Interviewer: How does a binder grip a site where greasy aromatic rings lie among acidic side chains and exposed backbone groups? Our target is a putative bacterial acetyltransferase.

Target: MKFSKYNEFDRLEIEALFTRTFSDSEGEPEGKLIGHLVHKLMNGSKTDDIFGFIAAEQGQIVGCIFFTRLSFGSPIKAFMLSPVAIETDHQGKGIGQKLINIGIKRLRELGVEFIFTYGDPNYYSKVGFEHVAQEVAEAPFKLAHPEGWLGQSLDGGSLELPLGQACCVEAFNDPQYW

Starting minibinder: QRLEKGYSVLLASAFATDPRAASASFFRLPLDFFRANPGSPRARAMLEAARRNLRRYAGDDPEKREVLREAERELS

In silico complex, binder last:
């Protein structure tokens, strides 16, 4: 298993991975939606607003994660971990956790202060995420399930002071994702 | 009402999650979404995927087995 930053030559393989994986777990309409989102992220985002990491086995990409910038109207450096895909047959082997920890190490080196995600607390607690109240850091759009809004500090800071409402990158700037 | 909006927000969790470690509440979300949107092909596809995954991964978990029973009833 090889872990690296994503490469522009991998874009079609990455889009297909997300489409296939989300189709398996959420159904084909969700697979198409996320494949399109990943297409927009890779082709339309500023270089410093997106960090992608891949896991490859025997020349095939079997996992991919993205960190995408969140802005709070201050100099705070923050990113959202989304989206995440591990090939269905490679799930349950710790590949996702390893990818996330590699990405966290890289973002910490770049001076990122906070990361967030919107997902299953049972999984993301294993990589340092915990629940964040909307009063502390409000998601870019109103959430149907605010219990899944998670975050962590990367520099020893605190998530106790109000940060305000996050603004996401343009690719995520659509209520249907939230 | 923008009912399909509420489900999209959990997409990230489905792909990094160990299927055996996924919470029962994760599988209940497609069920609740389908019940709120009975005519939606999207909602039906999500519930069908949840049923497939529950059949494969629920094991002896009583909460997941209950969600599976409810999903089977709705899709029957």
């Amino acid at each position: 298993m090889k872990f690296s930053k994503y490469n522009e030559f991998d874009r079609l393989e990455i889009e297909a991975l997300f489409t296939r994986t989300f189709s398996d777990s959420e159904g084909e309409p969700e697979g198409k939606l996320i494949g399109h989102l990943v297409h927009k992220l890779m082709n339309g985002s500023k270089t410093d607003d997106i960090f992608g990491f891949i896991a490859a086995e025997q020349g095939q990409i079997v996992g991919c994660i993205f960190f995408t910038r969140l802005s709070f109207g201050s100099p705070i450096k923050a990113f959202m971990l989304s989206p995440v895909a591990i090939e269905t047959d490679h799930q349950g082997k710790g590949i996702g956790q390893k990818l996330i920890n590699i990405g966290i190490k890289r973002l910490r080196e770049l001076g990122v202060e906070f990361i967030f995600t919107y997902g299953d607390p049972n999984y993301y607690s294993k990589v340092g995420f915990e629940h964040v109240a909307q009063e502390v850091a409000e998601a870019p759009f109103k959430l149907a399930h605010p219990e899944g809004w998670l975050g962590q500090s990367l520099d020893g800071g605190s998530l106790e002071l109000p940060l305000g409402q996050a603004c996401c990158v343009e690719a995520f700037n659509d209520p249907q994702y939230w | 009402q923008r009912l399909e909006k509420g489900y999209s927000v959990l997409l990230a969790s489905a792909f990094a999650t160990d299927p055996r470690a996924a919470s029962a509440s994760f599988f209940r979300l497609p069920l609740d979404f389908f019940r709120a949107n009975p005519g939606s092909p999207r909602a039906r596809a999500m519930l069908e995927a949840a049923r497939r995954n529950l059949r494969r991964y629920a094991g002896d978990d009583p909460e997941k087995r209950e969600v599976l029973r409810e999903a089977e009833r709705e899709l029957s």

Designer: It must cover the rings without stranding polar groups. All structures and outcomes here are computed rather than measured, and may be mistaken. Each mutant is compared with the best binder so far, the template.

Interviewer: Binder Val9 grazes target Tyr177, and Thr17 meets target Tyr123. Does p.Val9Pro with p.Thr17Ala outperform the start?

Designer: Yes, it is predicted to, and becomes the template. Pro9 nestles against target Leu33 and Tyr177, while Ala17 keeps Tyr123. Better nonpolar contact may explain it, though neither mutation is isolated.

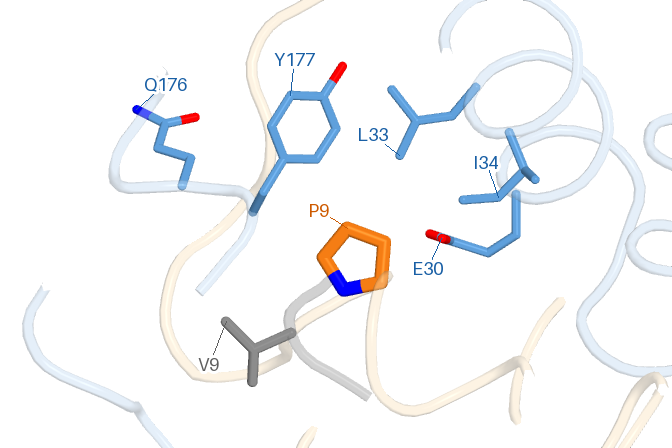
Mutation p.Val9Pro, old binder overlaid on the new pose, with the old side chain gray, the new orange, and target residues including Leu33 and Tyr177 blue. In every panel, a dashed line is a polar contact in that particular model; a bond that most other predictions lack is treated as absent in the text.

Interviewer: Binder Arg2 has no steady partner; Leu29 touches target His145. How do p.Arg2Glu and p.Leu29Gly change affinity?

Designer: They lower predicted affinity. Neither new residue holds the target, and glycine may also loosen the second helix.

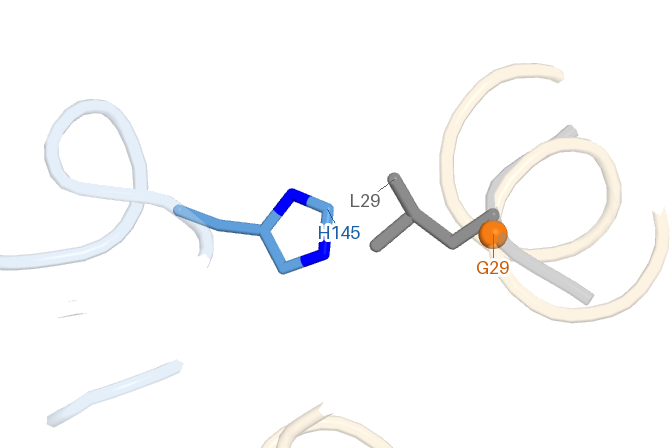
Mutation p.Leu29Gly beside target His145.

Interviewer: Binder Pro9 meets target Leu33 and Tyr177; Leu10 sits among target Tyr118, Phe172, Tyr177 and Trp178. True or false: p.Pro9Met with p.Leu10Phe impairs recognition?

Designer: True, as modelled. Met9 loses contact and Phe10 only brushes Tyr177, suggesting that this aromatic pocket fits leucine better than a rigid ring.

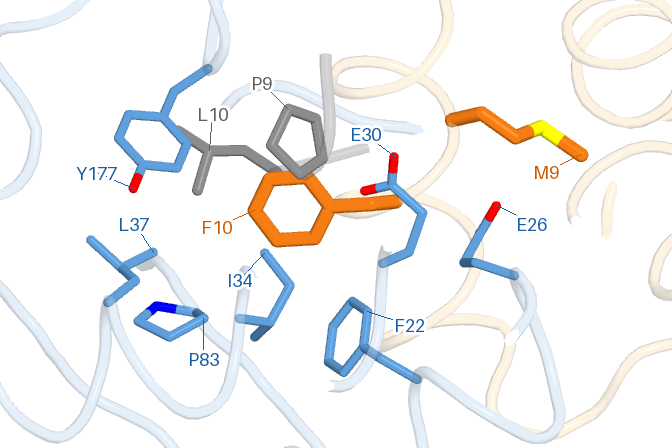
Mutations p.Leu10Phe and p.Pro9Met, old binder overlaid on the new pose, with target Phe22, Ile34 and Tyr177.

Interviewer: Binder Leu3 touches target Leu33 and Gln176; Leu11 touches target Tyr118, Gly119 and His145. Tell me whether p.Leu3Ala with p.Leu11Phe improves affinity.

Designer: No, computed affinity drops. Phe11 adds target Asp120 and Gly148, but Ala3 disengages and binder Phe26 loses contacts, which probably outweighs the gain.

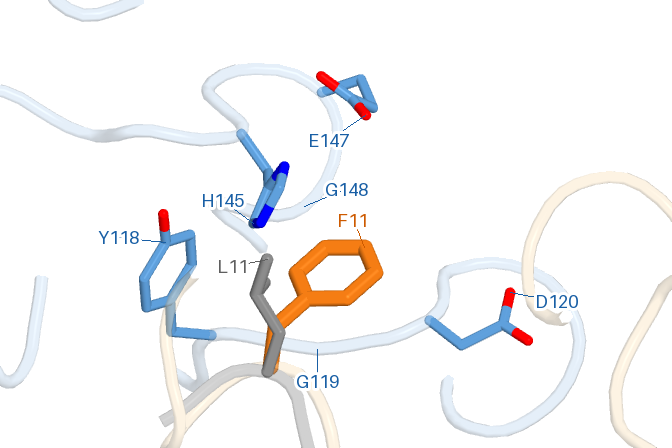
Mutation p.Leu11Phe near target Tyr118, His145 and Gly148.

Interviewer: Binder Asp18 touches target Tyr123; Arg42 meets target Pro29 and forms a salt bridge with Glu30. Do p.Asp18His and p.Arg42Tyr make it stickier?

Designer: No, less sticky by prediction. His18 hydrogen-bonds to Tyr123 and Tyr42 to Glu30, but these bonds may not repay the lost charge pairing.

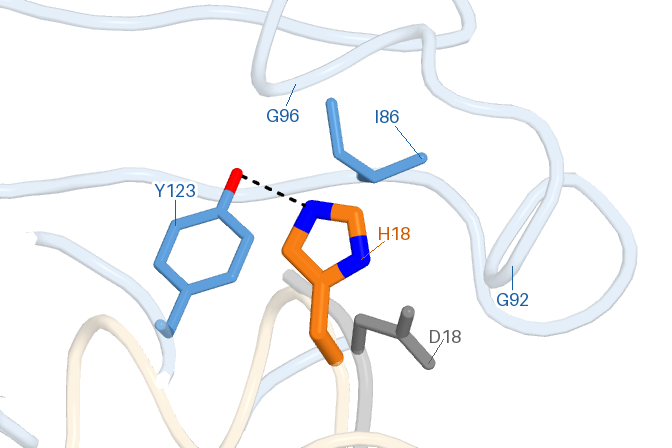
Mutation p.Asp18His near target Ile86 and Tyr123.

Interviewer: Binder Leu3 meets target Leu33 and Gln176; Phe26 covers target Gly119, Asp120 and Pro121. Would p.Leu3Val with p.Phe26Asp raise or lower binding?

Designer: Lower it sharply, the predictions say. Val3 loses contact, and Asp26 puts a negative charge beside Asp120, probably replacing a snug fit with repulsion.

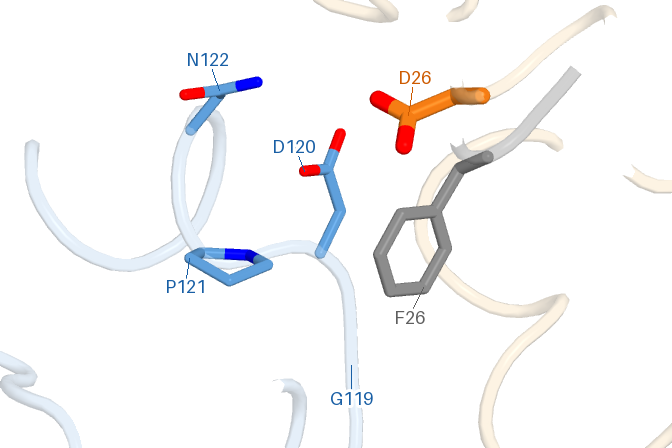
Mutation p.Phe26Asp near target Gly119, Asp120 and Pro121.

Interviewer: Binder Ala16 touches target Phe22, its backbone hydrogen-bonding to Ile86 and Gln91; Pro9 meets target Leu33 and Tyr177. Does p.Pro9Met with p.Ala16Gly outperform the template?

Designer: No, it is predicted to underperform badly. The binder shifts, Met9 keeping only Tyr177 and Gly16 only Ile86. Added flexibility may unsettle the first helix.

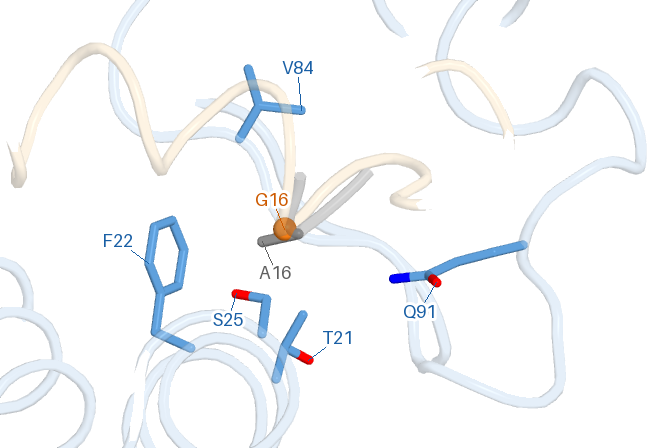
Mutation p.Ala16Gly near target Phe22 and Gln91.

Interviewer: Binder Phe15 skims target Ser25, Glu26 and Gln91; Asn53 skims target Asp24 and Ser25. How do p.Phe15Gly and p.Asn53Phe change affinity?

Designer: They are expected to lower it. Phe53 rests on Ser25, but Gly15 makes only glancing contacts and binder Ser13 loses target Val84. Glycine may weaken the helix here too.

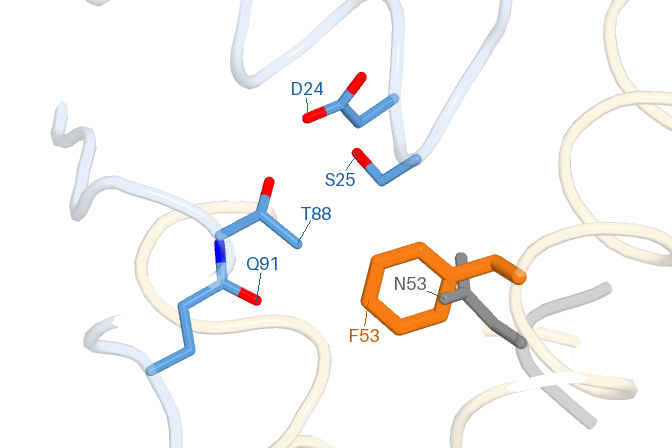
Mutation p.Asn53Phe near target Asp24 and Ser25.

Interviewer: Binder Leu3 holds target Leu33 and Gln176; Ala16 holds target Phe22, Ile86 and Gln91. Is it true that p.Leu3Ala with p.Ala16Gly impairs recognition?

Designer: True, modelled recognition suffers. Ala3 has no steady partner and Gly16 retains only its Gln91 bond. Both truncations plausibly remove useful nonpolar surface.

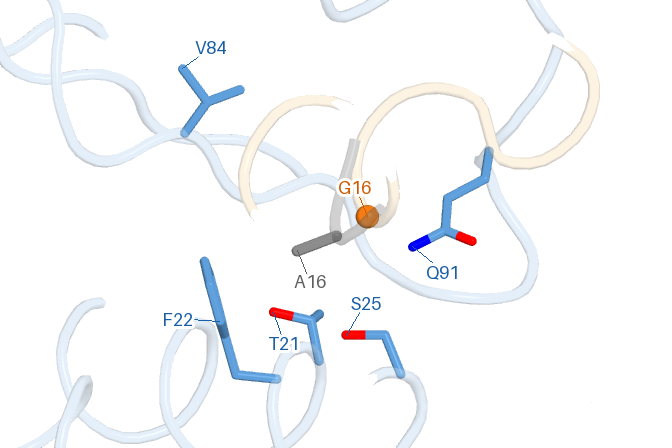
Mutation p.Ala16Gly with target Phe22, Val84 and Gln91.

Interviewer: Binder Ala14 touches target Tyr123, with Leu3 still on target Leu33 and Gln176. Does p.Leu3Ser with p.Ala14Tyr improve affinity?

Designer: No, predicted affinity drops. Tyr14 adds target Asp120 and Tyr124, while Ser3 lets go. Either the missing leucine or the ring's bulk could be responsible.

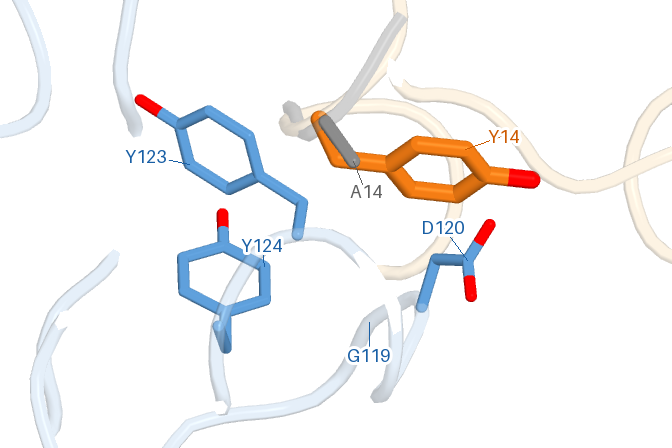
Mutation p.Ala14Tyr near target Asp120, Tyr123 and Tyr124.

Interviewer: Binder Asp18 lies against target Tyr123, and Phe26 across target Gly119 to Pro121. Is a mutant with p.Asp18Phe and p.Phe26His stickier?

Designer: No, far less sticky, as computed. Phe18 adds target Val84, Ile86 and Gly96, but His26 makes no lasting contact. The patch it leaves seems to prefer a nonpolar ring.

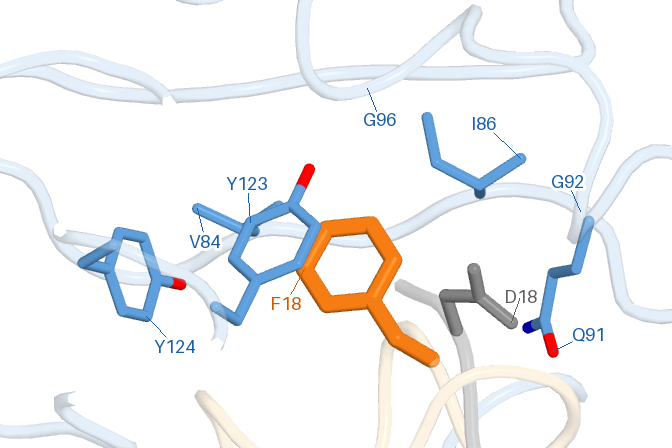
Mutation p.Asp18Phe near target Val84, Ile86 and Tyr123.

Interviewer: Binder Ser13 and Arg52 hydrogen-bond to the target backbone at Val84 and Asp24, respectively. Would p.Ser13Lys with p.Arg52Asn raise or lower binding?

Designer: Lower it greatly, by prediction. Both bonds vanish, and Lys13 leans on target Phe22. Lysine is probably too long for its bond, and asparagine too short.

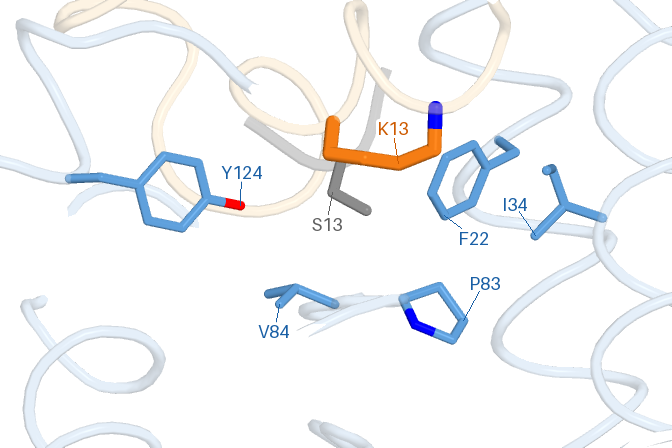
Mutation p.Ser13Lys near target Phe22 and Val84.

Interviewer: Binder Arg20 bonds to target Gln91's backbone and touches Gly92; Ser23 bonds to target Asp120 through backbone and side chain. Does p.Arg20Ser with p.Ser23Tyr outperform the template?

Designer: No, it is expected to underperform. Ser20 disengages. Tyr23 keeps the backbone bond and spreads over target Asp120 to Asn122, apparently too little compensation for the lost side-chain bonds.

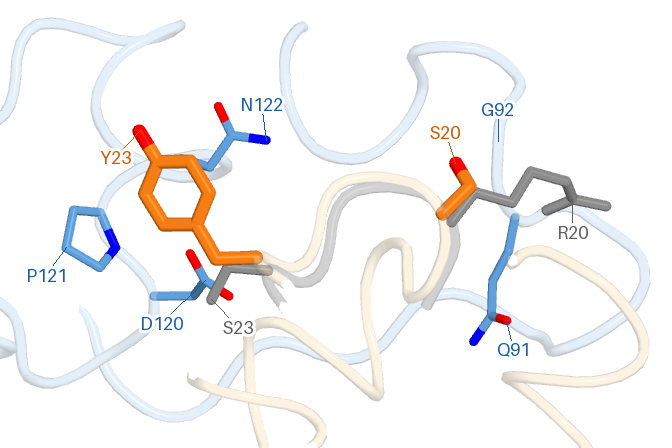
Mutations p.Ser23Tyr and p.Arg20Ser near target Gln91 and Asp120.

Interviewer: Binder Arg2 lacks steady contact, and Ala14 meets target Tyr123. How do p.Arg2Val and p.Ala14Leu change affinity?

Designer: They lower modelled affinity. Val2 stays free and Leu14 adds target Asp120, but binder Ala17 and Asp18 lose Tyr123. Leucine's length may displace these neighbours.

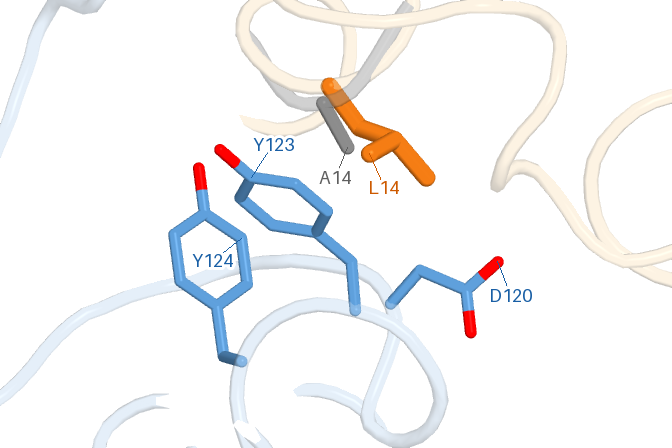
Mutation p.Ala14Leu near target Asp120 and Tyr123.

Interviewer: Binder Ala21 touches target Tyr123, its backbone bonding to Asn122; Arg42 meets target Pro29 and pairs with Glu30. True or false: p.Ala21Arg with p.Arg42Asn impairs recognition?

Designer: True, and the predicted loss is large. Arg21 keeps only Tyr123, and Asn42 only Pro29. The missing salt bridge and backbone bond could both matter.

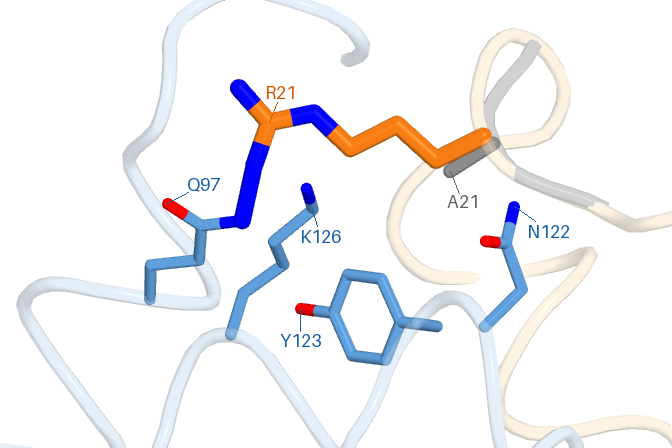
Mutation p.Ala21Arg near target Asn122, Tyr123 and Lys126.

Interviewer: Binder Ala14 and Ala21 both touch target Tyr123, and Ala21 bonds to target Asn122. Tell me whether p.Ala14Val with p.Ala21Leu improves affinity.

Designer: Yes, predicted affinity improves greatly, and both are kept. Those contacts persist, while Val14 adds target Asp120 and Leu21 reaches target Lys126. Compact valine and longer leucine may enclose Tyr123 better, though their contributions cannot be separated.

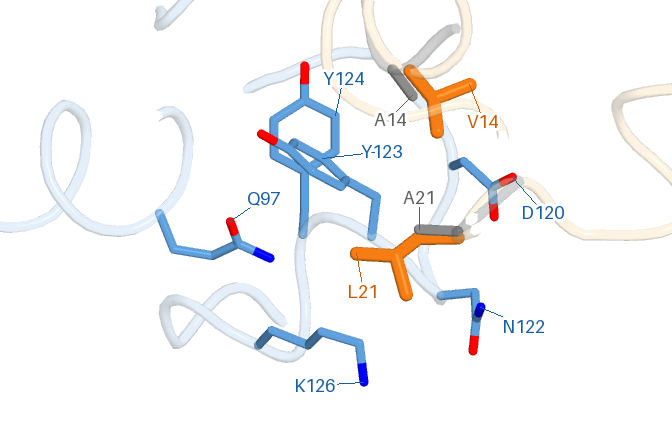
Mutations p.Ala21Leu and p.Ala14Val near target Asp120, Tyr123 and Lys126.

Interviewer: Which design is best overall?

Designer: The one carrying p.Val9Pro, p.Ala14Val, p.Thr17Ala and p.Ala21Leu, predicted to bind far better than the start: QRLEKGYSPLLASVFAADPRLASASFFRLPLDFFRANPGSPRARAMLEAARRNLRRYAGDDPEKREVLREAERELS

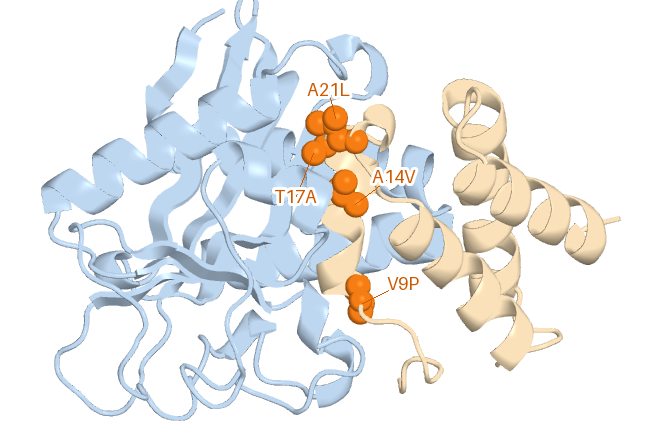
The final complex, target pale blue and binder pale orange, with side chains that differ from the start as orange spheres.

Interviewer: What does this target want from a binder?

Designer: With the caution that mutations come in pairs, the predictions favor fitted nonpolar side chains: binder Leu3 and Pro9 against target Leu33, Leu10 in the aromatic pocket, Leu11 and Leu29 by target His145, Phe26 over target Gly119 to Pro121, and Val14, Ala17 and Leu21 around target Tyr123. They also favor small hydrogen-bonding serines at binder positions 13 and 23, and long arginines at 42 and 52, reaching target Glu30 and the Asp24 backbone.

They disfavor glycine substitutions in the helices, negative charge beside target Asp120, shortening binder Leu3, and side chains larger than valine at binder position 14.